# Shaping a minibinder for a bacterial peroxiredoxin

The target is a peroxiredoxin from the Terrabacteria group, or possibly one domain of it.

Target sequence: MTGKAVISLTTGLEDPERVTVAFLVAVGAAEEGRPTLMFLTKEAVRLVVPGTATGTACTGCPPLETLMKRYRAAGGTYLACPICVDAKGLDGTGFIDGAEVGGTVPMWRWIGDEGATTFSY

Starting binder, 90 residues: SNEEEEEELEEEIMEQLRSFMKFLRALVEFYIRSMDSEEIMRMIRRKIRRFMRRVARRGPSPKFRRRVRRILRRFMRELMRMIMAAKKKS

The target's site includes a helical patch (Pro82, Ile83, Val85 and Asp86), a loop from Gly89 to Gly94, a strand carrying Glu100 and Val101, and the stretch leading on to Val105. All structures and binding effects here come from calculation, with none measured in the laboratory.

Each round mutates the incumbent, the best binder so far, and is judged against it. Mutations always refer to binder residues.

## Helices 1 and 2 across the site

Q: What do Gln16→Asp and Ser19→Ala in helix 1 do together with Asp36→Pro in the following loop?

A: They are predicted to improve binding, and this design becomes the incumbent. Asp16 rests on target Thr93 as Gln16 does. Ser19 only grazes target Asp91, Gly92 and Thr93, whereas Ala19 settles against Thr93, perhaps because its small, helix-friendly methyl group fits there. Position 36 has no lasting contact either way, and binder Phe23 loses target Val101. No mutation can be credited individually.

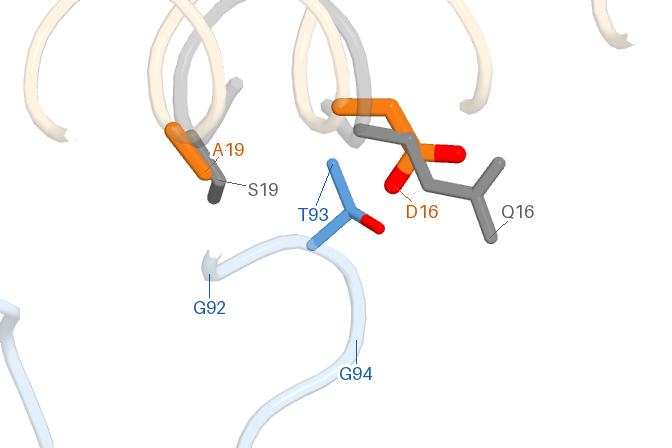
Ser19→Ala and Gln16→Asp beside target Gly92, Thr93 and Gly94, with old side chains gray, new ones orange and target residues blue. Throughout, dashed lines are the polar contacts of just the one model drawn; the text counts only contacts that most of the models share.

Q: How does Leu27→Tyr in helix 1 fare?

A: It underperforms in silico. Leu27 lies against target Pro82, Ile83 and Asp86, while tyrosine keeps only Asp86, although binder Ala26 picks up target Val101. The long, flat ring probably fits the nonpolar Pro82–Ile83 surface less well than leucine.

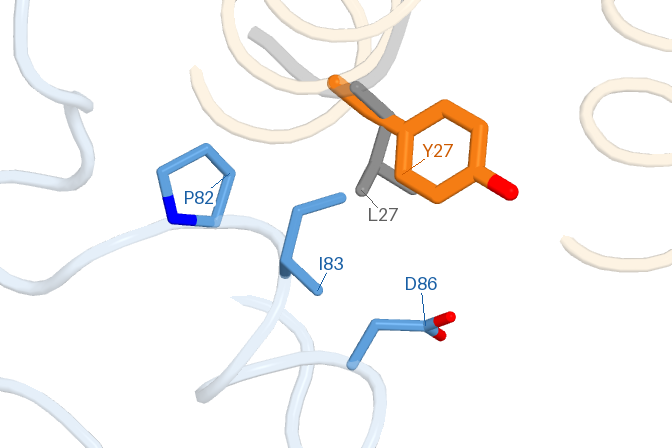
Leu27→Tyr with target Pro82, Ile83 and Asp86.

Q: What follows from Lys47→Asn in helix 2?

A: Predicted affinity is much lower. Lys47 forms a salt bridge with target Asp86, which the shorter, neutral asparagine hardly reaches. Binder Arg46 and Arg50 pair with Asp86 instead, but apparently cannot stand in for the lysine.

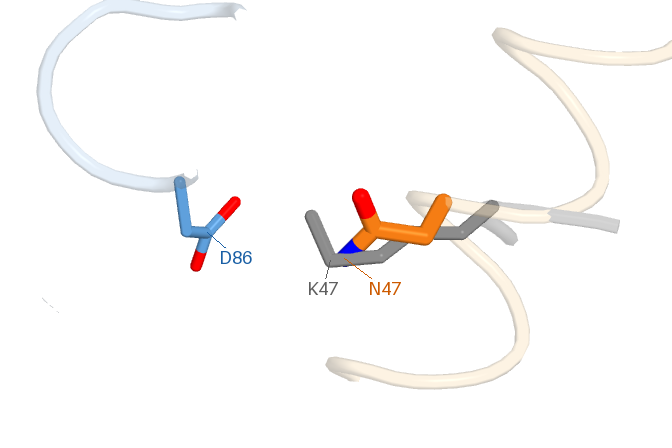
Lys47→Asn with target Asp86.

Q: What about Phe23→Leu and Leu27→Val in helix 1, with Arg54→Gln in helix 2?

A: The calculation strongly disfavors them. Leu23 keeps target Val85 and Asp91 but trades Asp86 for Pro82 and Val101. Val27 retains only Asp86, and Gln54 replaces a salt bridge to Asp91 with a glancing touch. Binder Phe20 and Tyr31 also lose target Asp91 and Ile83, respectively. Reduced packing and lost charge may both contribute.

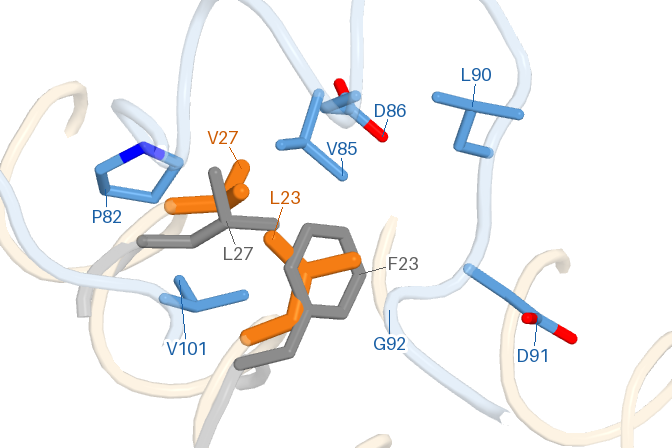
Phe23→Leu and Leu27→Val with target Pro82, Val85, Asp86, Asp91 and Val101.

Q: What is the effect of Phe30→Ser in helix 1?

A: The variant is a better predicted binder and takes over as incumbent. Serine lies against target Ile83 just as phenylalanine does, and binder Ala26 gains target Val101. Removing the bulky ring may let the helix sit more snugly.

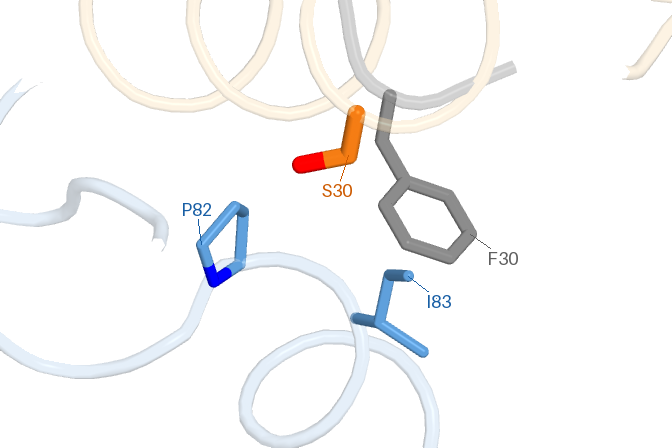
Phe30→Ser with target Pro82 and Ile83.

## Helix 1 and the target's Asp91 loop

Q: How do Ala19→Leu, Phe20→Tyr, Tyr31→Phe and Arg54→Lys perform together?

A: They are predicted to impair binding. Each position keeps its target partner: 19 touches Thr93, 20 touches Asp91, 31 touches Ile83, and 54 still forms a salt bridge with Asp91. The contacts do not explain the loss, though leucine may crowd the loop.

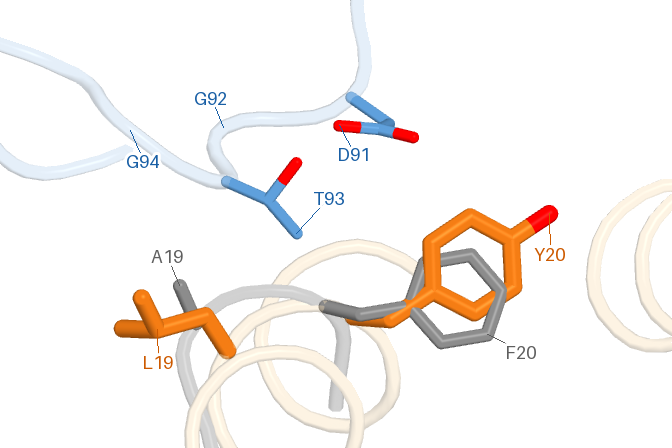
Ala19→Leu and Phe20→Tyr beside target Asp91, Gly92, Thr93 and Gly94.

Q: What happens with Ala19→Gln, Phe20→Tyr and Lys22→Tyr in helix 1, plus Phe51→Val in helix 2?

A: This is a far poorer predicted binder, with no reliable placement on the target. In the incumbent, Ala19 meets target Thr93, Phe20 meets Asp91, Lys22 pairs with Glu100, and Phe51 brushes Thr93. Added bulk at 19 and lost charge at 22 are possible causes that this round cannot separate.

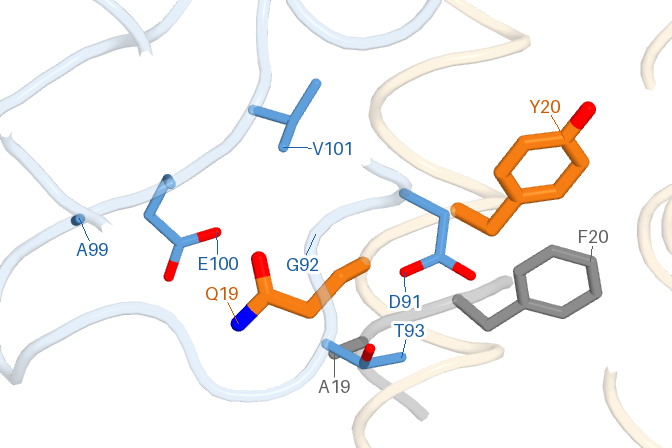
Ala19→Gln and Phe20→Tyr laid onto the earlier design's pose, near target Asp91, Thr93 and Glu100.

Q: What does Leu27→Pro do?

A: Predicted affinity falls sharply, and the modelled complex becomes uncertain. The mutation removes the leucine that covers target Pro82, Ile83 and Asp86. Proline also lacks the backbone NH needed for helical hydrogen bonding, so it probably distorts helix 1.

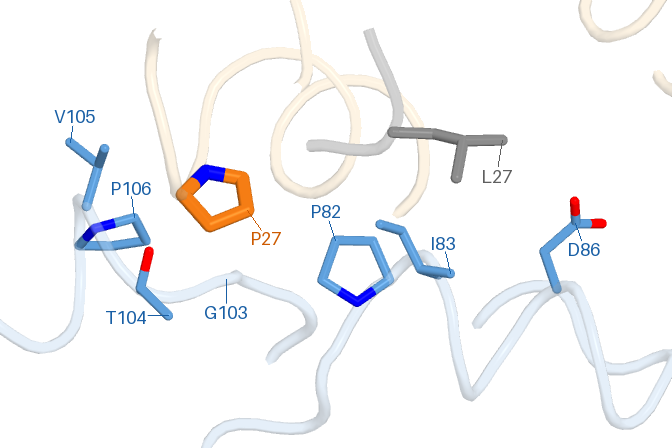
Leu27→Pro laid onto the earlier design's pose, near target Pro82, Ile83 and Asp86.

Q: How does the combination of Phe23→Arg, Lys47→Asn and Arg54→Asn compare?

A: It underperforms badly in silico, yielding no trustworthy pose. A charged side chain replaces the ring lying over target Val85, Asp86 and Asp91, while helix 2 gives up the lysine and arginine that pair with those aspartates. Lys47→Asn is already costly alone, so the share of the others is unknown.

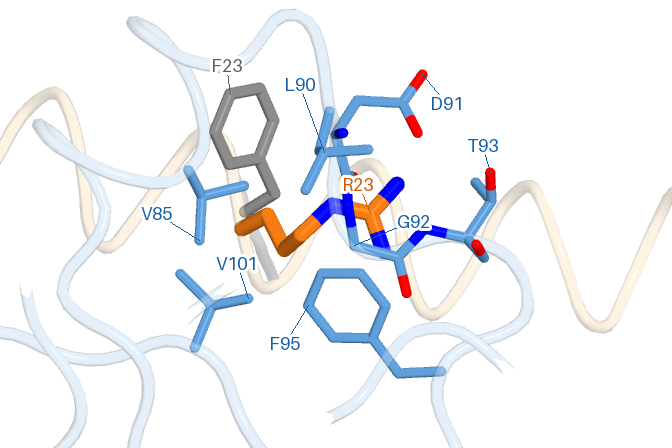
Phe23→Arg laid onto the earlier design's pose, near target Val85, Leu90, Asp91 and Val101.

Q: What comes of Phe20→Leu on its own?

A: It is predicted to impair binding severely, leaving the binder's position in doubt. Phe20 rests against target Asp91 in the incumbent. Leucine is also nonpolar, so the ring's size or flat shape probably matters here.

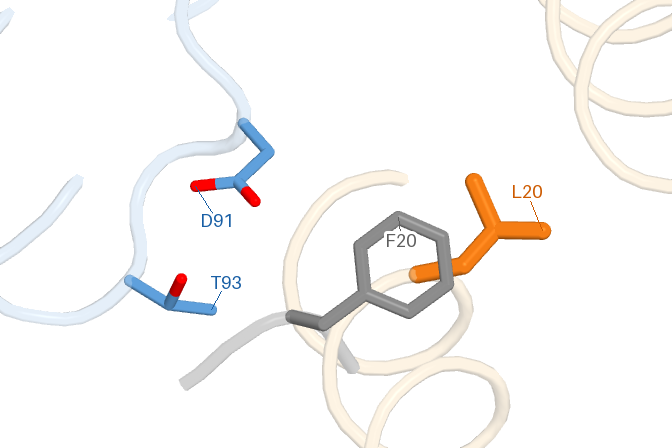
Phe20→Leu with target Asp91 and Thr93.

## Helix 3 and other binder surfaces

Q: What does Met82→Arg in the binder's helix 3 do?

A: Predicted affinity is essentially unchanged, and the incumbent stays. Neither side chain makes lasting contact with the target, so the added charge presumably finds no partner there.

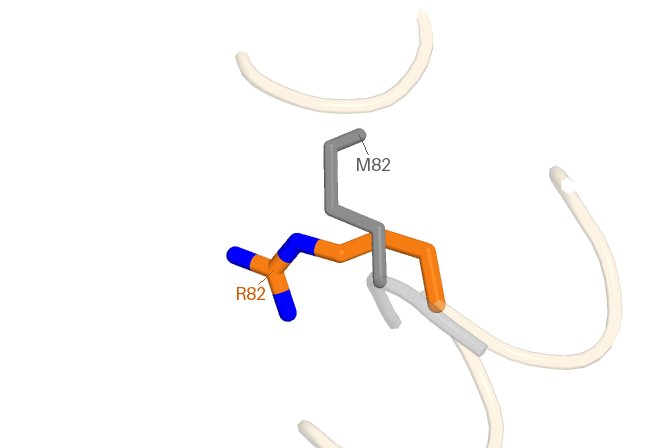
Binder Met82→Arg, with no target residue close enough to draw.

Q: And Ser90→Gln, at the binder's C-terminus?

A: The calculation has no clear preference, so the mutation is not kept. One polar residue replaces another in the tail, and neither steadily engages the target.

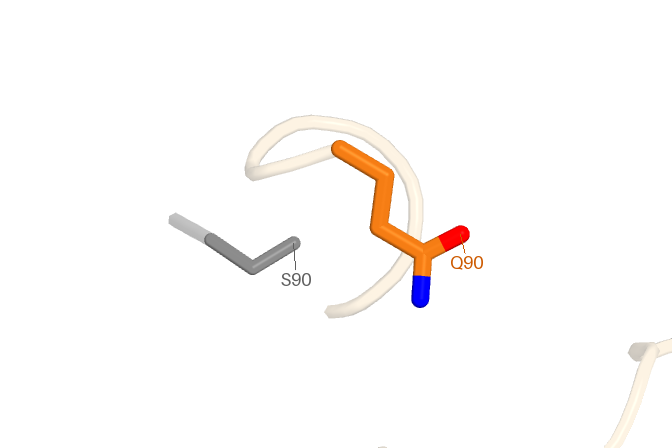
Binder Ser90→Gln, with the old binder laid onto the new pose and no target residue near enough to draw.

Q: How does Met80→Arg in helix 3 fare?

A: It performs about like the incumbent in silico and is set aside. Neither residue holds a target contact, which probably explains why swapping a nonpolar side chain for a charged one matters little.

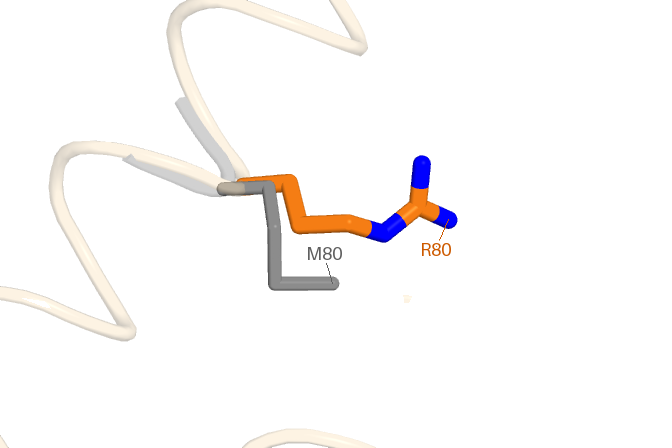
Binder Met80→Arg, with no target residue within drawing range.

Q: What about Glu8→Ala and Ser34→Thr in helix 1, with Glu39→Ala in helix 2?

A: The result is a comparable predicted binder, and the incumbent remains. Negative charge is removed, but none of these positions has a stable target partner before or after.

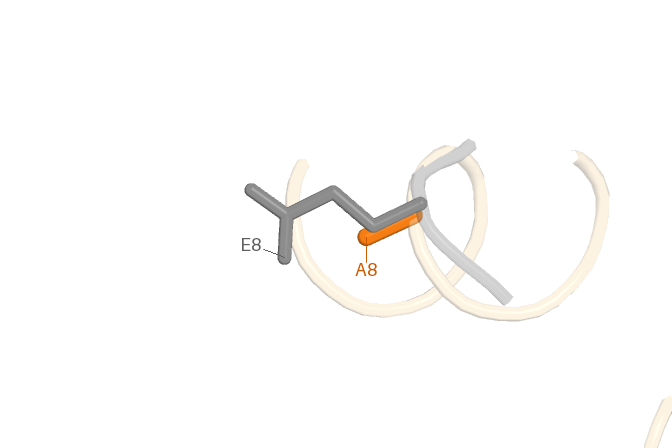
Binder Glu8→Ala, with no target residue close enough to show.

## The helices over target Val85, Asp86 and Asp91

Q: What results from Phe20→Leu, Phe23→Leu and Arg54→Gly?

A: Predicted affinity is far lower. Leu20 and Gly54 both lose target Asp91, and Leu23 keeps Val85 and Asp91 while exchanging Asp86 for Pro82. Binder Glu29 gains a contact with target Val105. Stripping a ring and a salt bridge from around Asp91 is a likely cause, consistent with Phe20→Leu alone.

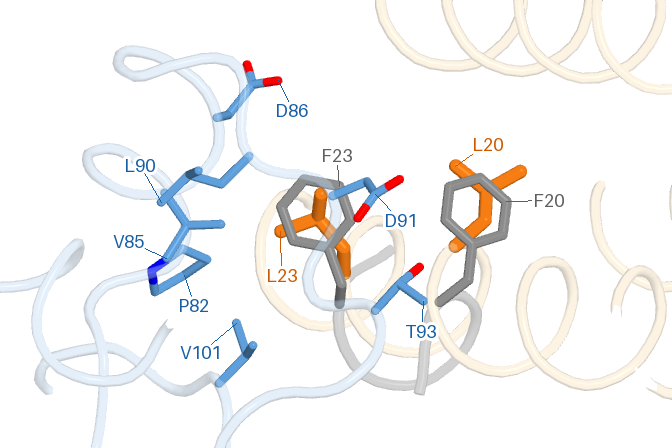
Phe23→Leu and Phe20→Leu with target Pro82, Val85, Asp86, Asp91 and Thr93.

Q: How do Phe23→Tyr, Ala26→Phe and Arg54→Lys work out?

A: They are disfavored by the calculation. Tyr23 keeps phenylalanine's partners, adds target Val101 and hydrogen-bonds to Asp86. Phe26 extends beyond alanine's contacts with target Pro82 and Val101 to Gly102 and Pro106, and Lys54 retains the Asp91 salt bridge. The contacts do not account for the decline: a broader interface need not be a better one.

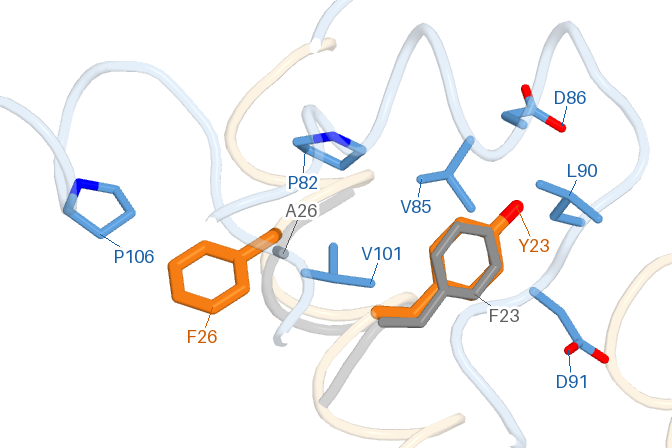
Phe23→Tyr and Ala26→Phe with target Pro82, Val85, Asp86, Val101 and Pro106.

Q: What is the effect of Ala19→Met alone?

A: It gives a much poorer predicted binder. Methionine still touches target Thr93, and binder Phe23 gains Gly92, but Phe20 loses target Asp91 and Leu27 loses Ile83. The longer side chain probably displaces helix 1, which fits the losses in the rounds containing leucine or glutamine at 19.

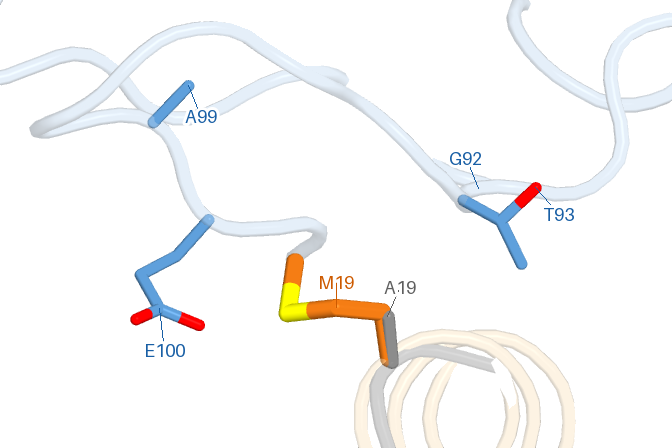
Ala19→Met with target Gly92, Thr93, Ala99 and Glu100.

Q: What happens when Ala19→Gln, Phe23→Trp and Leu27→Arg are combined?

A: They are predicted to impair binding greatly, and no dependable pose emerges. All enlarge side chains that face the target: 19 at Thr93, 23 at Val85, Asp86 and Asp91, and 27 at Pro82, Ile83 and Asp86. Crowding and a charge on the nonpolar patch are plausible causes.

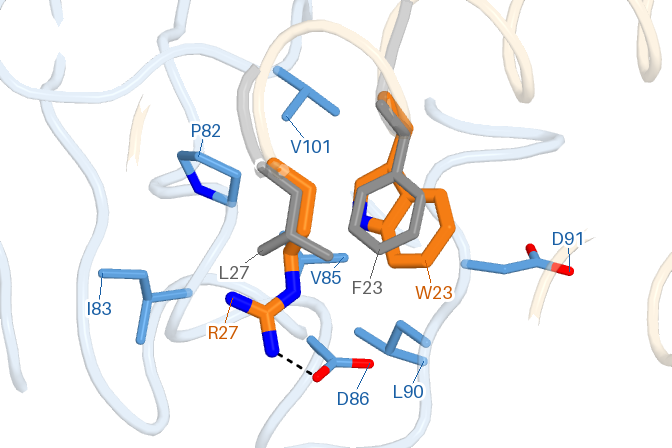
Phe23→Trp and Leu27→Arg with target Pro82, Ile83, Val85, Asp86 and Asp91.

Q: What do Tyr31→Ala in helix 1, Met43→Lys and Lys47→Asn in helix 2, and Lys63→Arg in helix 3 do together?

A: The variant outperforms the incumbent in silico and replaces it. Unlike Met43, which has no steady partner, Lys43 forms a salt bridge with target Asp86. Asn47 hydrogen-bonds to Asp86 in place of the old salt bridge, and binder Arg46 pairs with it too. Ala31 only skims target Ile83, where tyrosine lies against it. Position 63 stays out of contact, and binder Lys22 loses target Glu100. Since Lys47→Asn alone is strongly disfavored, Lys43 may be taking over the charge pairing, though no variant isolates it.

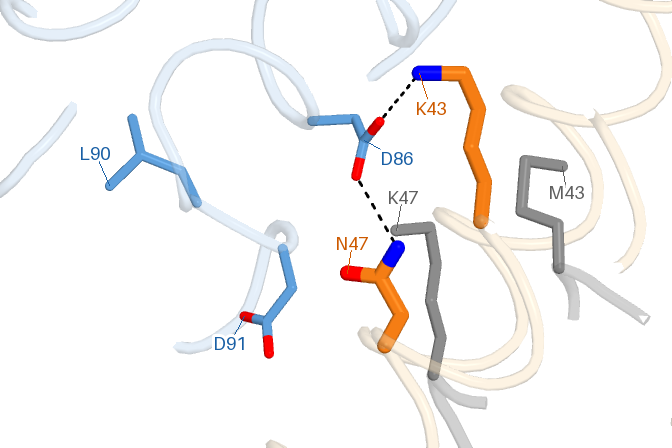
Lys47→Asn and Met43→Lys with target Asp86, Leu90 and Asp91.

## What the target wants from a binder

That design is the overall best, with a confidently modelled interface and much higher predicted affinity than the start. It carries Gln16→Asp, Ser19→Ala, Phe30→Ser, Tyr31→Ala, Asp36→Pro, Met43→Lys, Lys47→Asn and Lys63→Arg.

Final sequence: SNEEEEEELEEEIMEDLRAFMKFLRALVESAIRSMPSEEIMRKIRRNIRRFMRRVARRGPSPRFRRRVRRILRRFMRELMRMIMAAKKKS

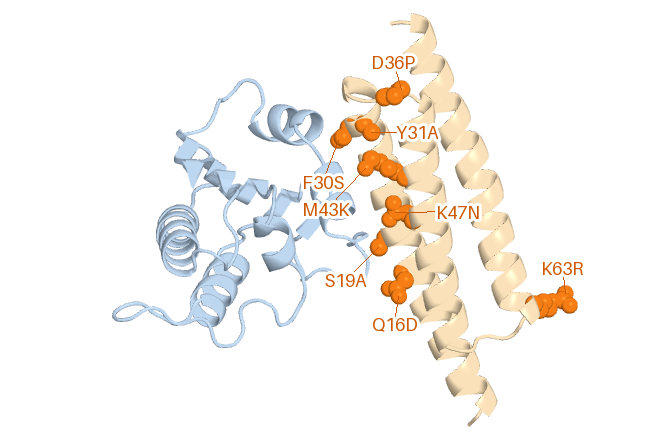
The final complex, with the target pale blue, the binder pale orange and side chains that differ from the start as orange spheres.

Along helix 1, the predictions favor a close fit: small Ala19 against target Thr93, Phe20 against Asp91, Leu27 across Pro82, Ile83 and Asp86, and serine over phenylalanine at 30, beside Ile83. Phe23 spans target Val85, Asp86 and Asp91, and Ala26 meets Pro82 and Val101; both appear worth keeping, although they are changed only in combinations. Binder Asp16 and Phe51 on target Thr93, Arg33 on Val105 and Met35 on Ile83 complete the packing.

On helix 2, the predictions favor positive charge facing the target's aspartates. Asp86 is best served with a lysine in reach, at 47 or, as in the final design, at 43 alongside Arg46 and Asn47. Arg54 pairs with Asp91, and every combination replacing it fares worse, though its own contribution is never isolated.

The calculations argue against long side chains at 19, leucine at 20, tyrosine or proline at 27, and removing Lys47 with no other change. Mutations confined to positions away from the target make little predicted difference.